# Nanobody variants against a Salinibacter ruber nucleotidyltransferase domain-containing protein

Target sequence: MTVSATNRSKTPPDTSQFARRIIKRLRGIGVRKIILFGSQVWGEPHSDSDLDVLVVLGDSEDPRTSAEKAALYRRVSRPLRDLQREWPLDLLVHSEGMHRNFRARDSAFVRKVLDEGKVIYDASD

Starting nanobody, numbered sequentially along the chain: EVQLVESGGGLVQPGGSLRLSCTTSTSMKRIYALGWYRQAPGKQRELVASIIGRDFITYADSMKGRFTISRDNARNTVFLEMNNLTTEDTAVYYCNAAADRDDDDDGDYWGQGTQVTVSS

Predicted complex (target, then binder):
């Protein structure tokens, strides 16, 4: 019945509980760091926007091809697939080298993610 | 298995303050989510405050500005500082933790609770 599907999509989950589920799904794949950012984190309480998530993978070689970039992305997106049905994720996936390059760009976006994003997981902590 | 022990509850007058403590039996490095919940008589257990990861802190709307969650990783302790208390804050307060384990058993853990009573 299509009515049931409509009801399942109406309310986004609590961000703190959703963050716990993200960590639980990703803890075994070699994650270095997970950062939440964007409107859901920066105080826009009634946004229906995606949850913005940056995942930094440890022990991964920097991708050199589109196929390698896609594989890096899938390594993170596959464990999160059922969560995406409940709340769409805007997922950004970095190797450590990609993350170093990201930090080095020092744009307004980069600074906002790094200074105002919420680190929900860090393997070095 | 993670054990959580709350302390710091008690009787306090309206407008007063309390600080709750929760000590964990394992290193904070293994704990990726910490929280305080409360349950008043006849009510469901409700979130008060949580810390997820390093710095993602959430408060229930009614606690904003009055309550502060924090932690001391060296002492394996999470705190709840409660200010400007009212009789509506009377409840048993529970510490909660989610731990990152090497095996697949990755459950939530709860303390036994500490009573907070706000009475004039």

All structures and binding outcomes here are predictions, with no experimental measurements behind them.

1. Arg54→Pro in the nanobody's CDR2 decreases predicted affinity. Arg54 forms salt bridges with target Asp122 and Asp125 and a backbone hydrogen bond with target Val119. Proline, which has neither a charge nor a backbone NH, still touches Val119 but loses these bonds, probably explaining the decline. The starting nanobody remains the template, the best design so far.

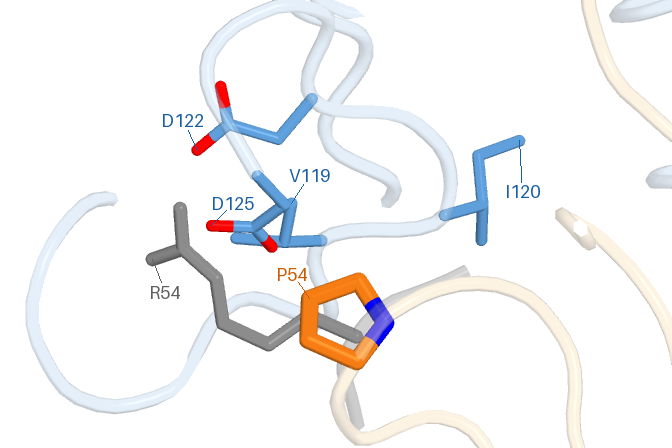
Arg54→Pro, with the old side chain in gray, the new one in orange, and target Val119, Ile120, Asp122 and Asp125 in blue. The close-ups each come from a single predicted structure, whose polar contacts are dashed; the discussion ignores those that don't recur across predictions.

2. Ser50→Gly in CDR2 and Arg101→Tyr in CDR3 are together predicted to impair binding. In the template, Ser50 only grazes target Ser16, and Arg101 has no consistent partner on the target. The variant cannot be placed reliably, so the contacts explain little and neither mutation can be singled out.

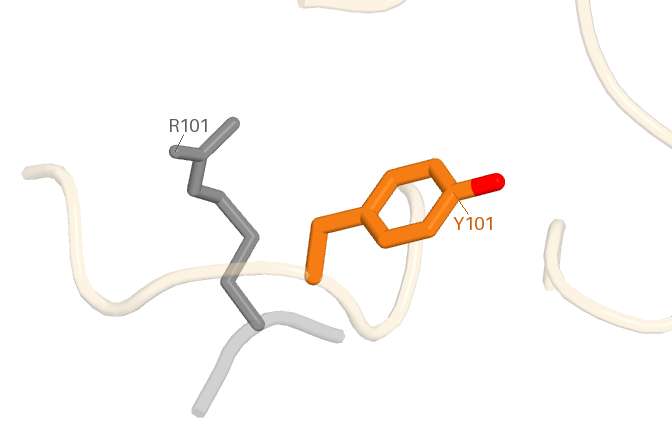
Arg101→Tyr, with no target residue near enough to draw.

3. With Asp55→Arg in CDR2, predicted affinity decreases sharply. Asp55 lies against target Lys118 and hydrogen-bonds to the backbone of target Val119. No dependable binding mode emerges for the variant, but a long, positive side chain beside that lysine is a plausible source of repulsion.

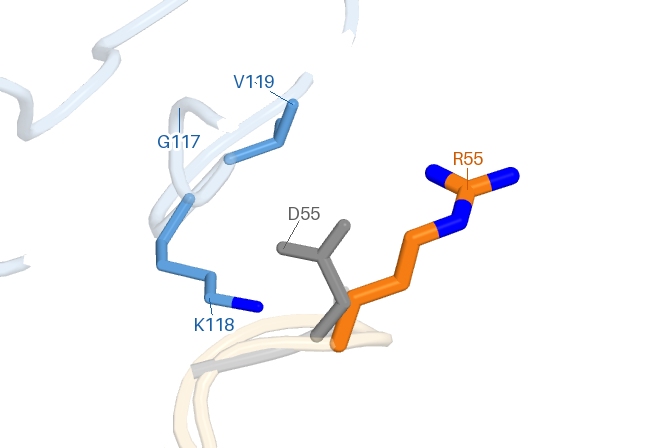
Asp55→Arg overlaid on the template's pose, beside target Gly117, Lys118 and Val119.

4. Combining Tyr32→Asn in CDR1 with Thr58→Asn in CDR2 decreases predicted affinity. Tyr32 rests on target Ile23 and Thr58 on target Ser16, both in a helix. Asparagine offers less nonpolar surface, which could matter at either position, although the variant's placement is uncertain.

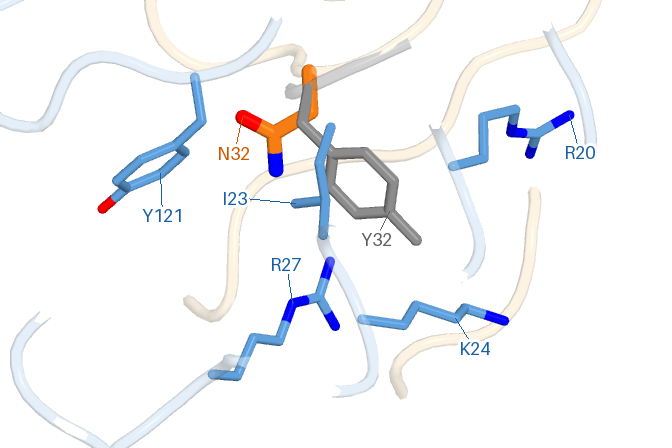
Tyr32→Asn near target Arg20, Ile23, Lys24, Arg27 and Tyr121.

5. Phe56→Arg in CDR2 plus Asp108→Leu in CDR3 is predicted to impair binding severely. Phe56 sits among target Thr15, Ala19, Leu36, Lys118 and Ile120, while Asp108 forms a salt bridge with target Arg20. The variant yields no reliable complex. Putting a charge into a largely nonpolar patch, removing the salt bridge, or both could be responsible.

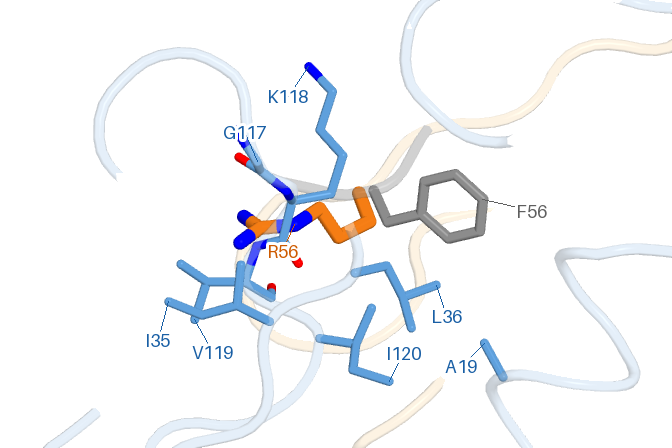
Phe56→Arg overlaid on the template's pose, with target residues including Ala19, Leu36, Lys118 and Ile120.

6. Phe56→Leu in CDR2 plus Asp100→Tyr in CDR3 is predicted to improve binding. Leu56 keeps contact with target Thr15, Lys118 and Ile120 but no longer reaches Ala19 or Leu36. Tyr100 trades the aspartate's salt bridge with target Arg27 for packing against target Tyr121, and nanobody Asp102 gains a backbone hydrogen bond to Arg27. The new aromatic contact or the leucine's fit may help, but their effects cannot be separated. Both mutations enter the template.

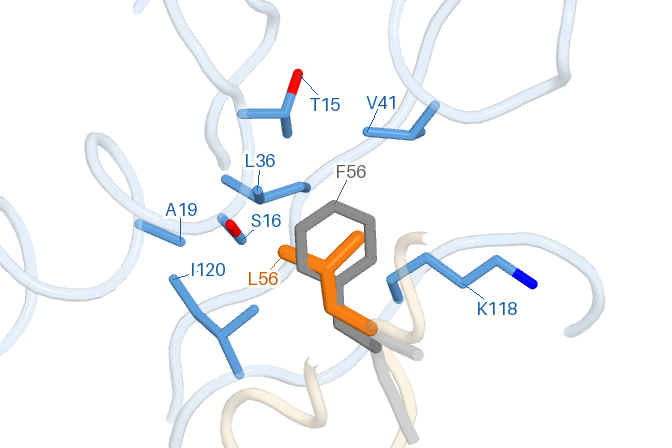
Phe56→Leu among target Thr15, Ala19, Leu36, Lys118 and Ile120.

7. Asp55→Glu decreases predicted affinity. Glutamate keeps the charge, the contact with target Lys118 and the hydrogen bonds to target Val119, against which it also packs. Elsewhere, target Arg27 exchanges its hydrogen bond with nanobody Asp102 for a salt bridge with nanobody Asp106. These contacts do not clearly explain the decline.

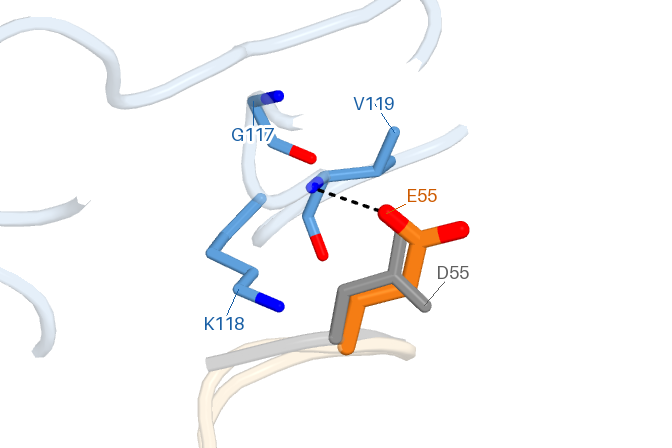
Asp55→Glu beside target Gly117, Lys118 and Val119.

8. Asp55→Gln is predicted to impair binding. The hydrogen bonds to target Val119 persist, but the negative charge beside target Lys118 is gone. Nanobody Tyr32 gains contact with target Arg20, while Arg54 stops packing against target Asp122, Thr58 leaves target Ser16, and Asp102 loses its bond to target Arg27. Since glutamate also falls short, extra length may matter as well as charge.

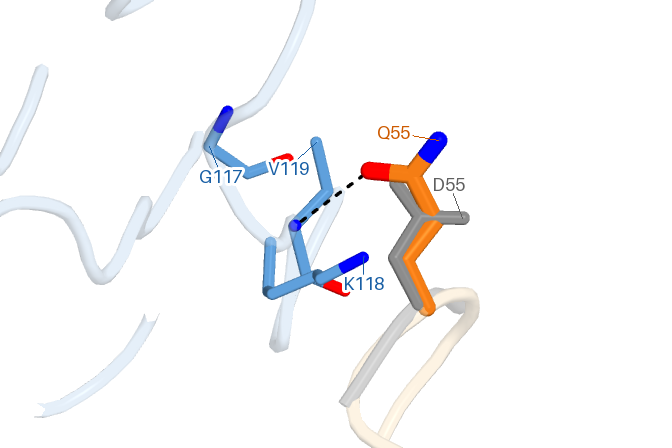
Asp55→Gln beside target Gly117, Lys118 and Val119.

9. When Arg54→Trp accompanies Asp55→Val, predicted affinity decreases greatly. These hydrophobic side chains cannot replace the salt bridges to target Asp122 and Asp125 or the side-chain hydrogen bond to the backbone of target Val119. That may be why no convincing complex emerges, though each mutation's share is unknown.

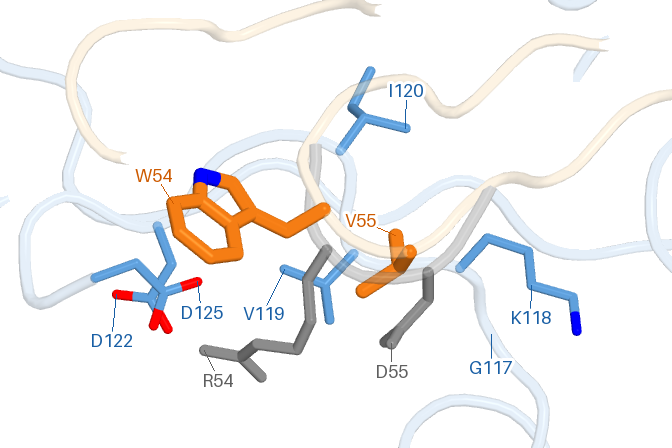
Arg54→Trp and Asp55→Val overlaid on the template's pose, near target Lys118, Val119, Asp122 and Asp125.

10. Leu56→Gly brings a large decrease in predicted affinity. Glycine removes the side chain that lies against target Thr15, Lys118 and Ile120, and the binding mode becomes uncertain. The mutation probably leaves this patch uncovered and may also loosen CDR2.

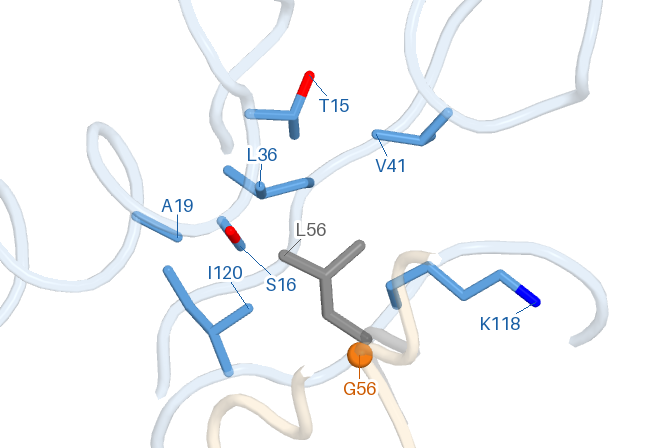
Leu56→Gly overlaid on the template's pose, with target residues including Thr15, Leu36, Lys118 and Ile120.

11. Leu56→Ile is predicted to impair binding severely. Isoleucine matches leucine in size and nonpolar character but branches closer to the backbone. That shape may fit poorly against target Thr15, Lys118 and Ile120 or strain the loop, although there is no trustworthy pose to check this against.

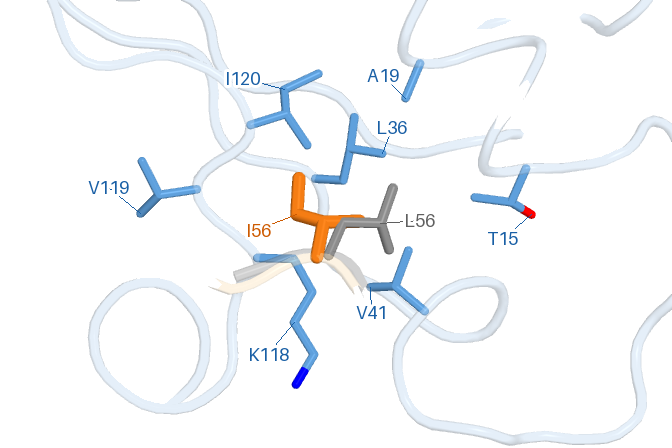
Leu56→Ile overlaid on the template's pose, with target residues including Thr15, Ala19, Lys118 and Ile120.

12. With Arg54→Lys, predicted affinity decreases. Lysine preserves the backbone hydrogen bond and packing with target Val119 but loses the salt bridges to target Asp122 and Asp125. Arginine's broad guanidinium group seems better able to engage these carboxylates, even at the cost of lying near the like charge of target Lys33.

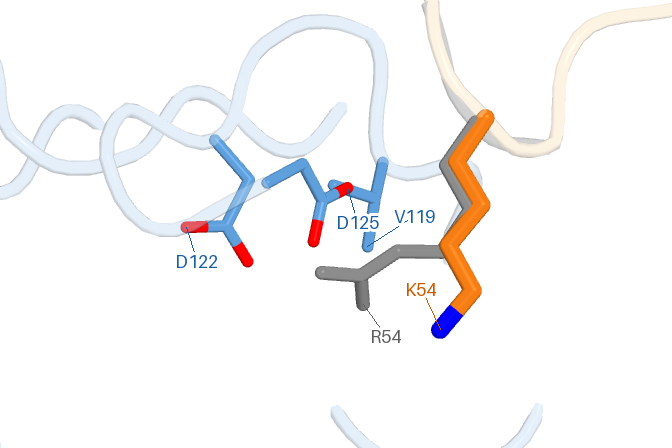
Arg54→Lys near target Val119, Asp122 and Asp125.

13. Thr58→Val increases predicted affinity. Valine replaces a hydroxyl with a methyl group and still rests on target Ser16. Nanobody Leu56 loses contact with target Thr15, and Asp102 its hydrogen bond to target Arg27. The contacts offer no clear reason for the gain, though a nonpolar group may be easier to bury here. Val58 joins the template.

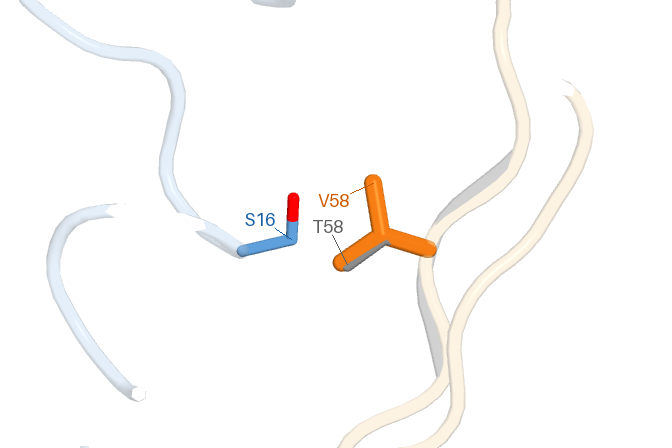
Thr58→Val next to target Ser16.

14. Ser50→Pro is predicted to impair binding. Serine only brushes target Ser16 and Arg20, whereas proline packs against Ser16. The closer contact does not account for the result; proline may instead disturb the nanobody's backbone at the base of CDR2.

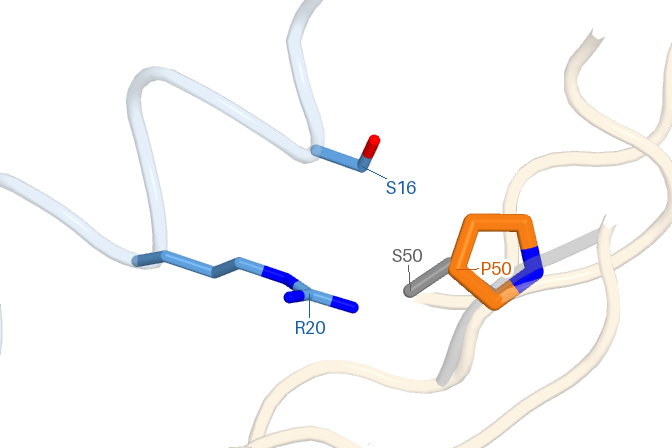
Ser50→Pro near target Ser16 and Arg20.

15. Tyr32→Gly decreases predicted affinity steeply. In the template, the tyrosine lies against Arg20 and Ile23 of the target helix. Without it the nanobody cannot be positioned with confidence, plausibly because glycine removes that packing surface and makes CDR1 more flexible.

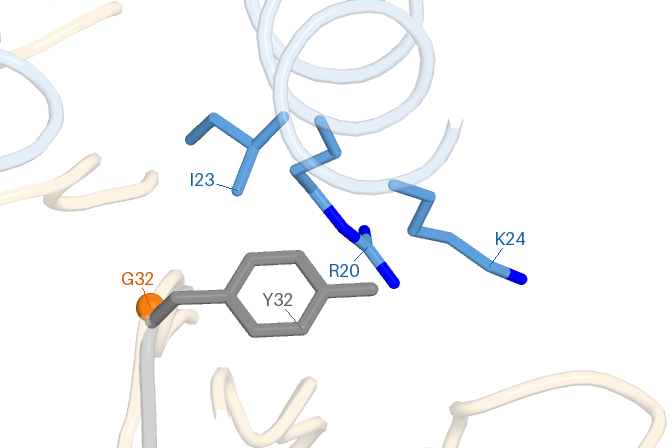
Tyr32→Gly near target Arg20, Ile23 and Lys24.

16. For Val58→Gln, predicted affinity decreases. Glutamine keeps the packing against target Ser16 and adds hydrogen bonds to target Asp14 and Ser16, including the serine's backbone, while nanobody Leu56 regains target Thr15. The new bonds may not repay the cost of ordering and desolvating a flexible polar side chain.

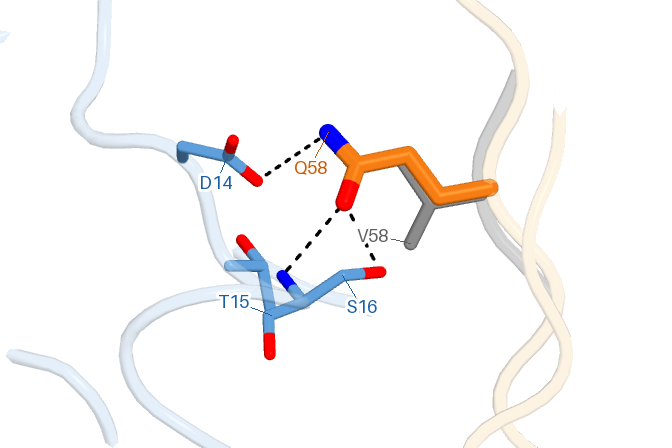
Val58→Gln beside target Asp14, Thr15 and Ser16.

17. Ile52→Val in CDR2 is predicted to improve binding. Though shorter by a carbon, valine still touches target Ser16, Ala19, Arg20 and Ile120, and nanobody Leu56 recovers its contact with target Thr15. The smaller side chain may let the loop settle more comfortably between the target's helix and strand. Val52 is carried into the template.

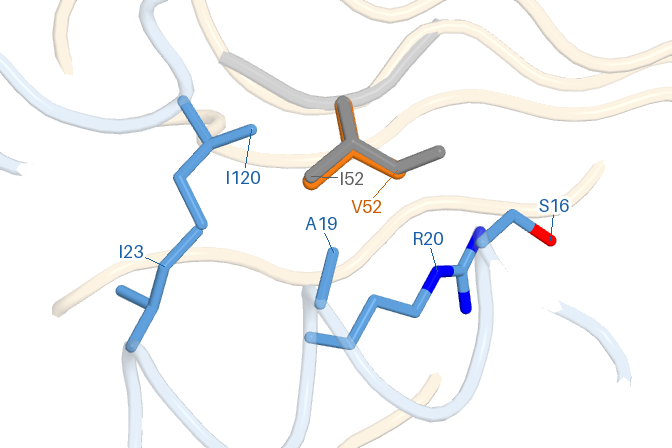
Ile52→Val among target Ser16, Ala19, Arg20, Ile23 and Ile120.

The best design combines Ile52→Val, Phe56→Leu, Thr58→Val and Asp100→Tyr. Its predicted affinity is far higher than that of the starting nanobody, and its interface is modelled with moderate confidence.

Final sequence: EVQLVESGGGLVQPGGSLRLSCTTSTSMKRIYALGWYRQAPGKQRELVASIVGRDLIVYADSMKGRFTISRDNARNTVFLEMNNLTTEDTAVYYCNAAAYRDDDDDGDYWGQGTQVTVSS

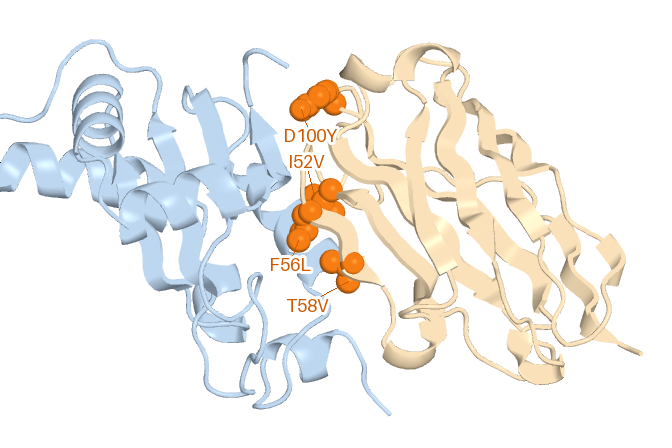
The final complex, with the target in pale blue, the nanobody in pale orange, and side chains that differ from the start as orange spheres.

Against this target, the predictions favor a CDR2 that pairs its backbone with target Val119 through positions 54 and 55. Arginine is preferred at 54, where it reaches target Asp122 and Asp125, and the short, acidic aspartate at 55, beside target Lys118. Nearby they favor modestly sized aliphatic side chains: Val52 between the target helix and Ile120, Leu56 against target Thr15, Lys118 and Ile120, and Val58 on target Ser16.

Outside CDR2, the favored design keeps the aromatic Tyr32 over target Arg20 and Ile23. Its Tyr100 lies against target Arg27 and Tyr121, though that mutation is assessed only together with Phe56→Leu. Nanobody Ala33, Asn96 and Asp108 also engage target Arg20, and framework Tyr37 hydrogen-bonds to target Gln17, but no variant isolates these contributions.

The predictions disfavor glycine at nanobody positions 32 and 56, proline at 50 and 54, arginine at 55, and a hydrophobic pair at 54 and 55. Even the conservative Lys54, Glu55 and especially Ile56 lower predicted affinity, as does Gln58 despite its added hydrogen bonds, suggesting that this surface needs closely matched side-chain shapes as well as suitable chemistry.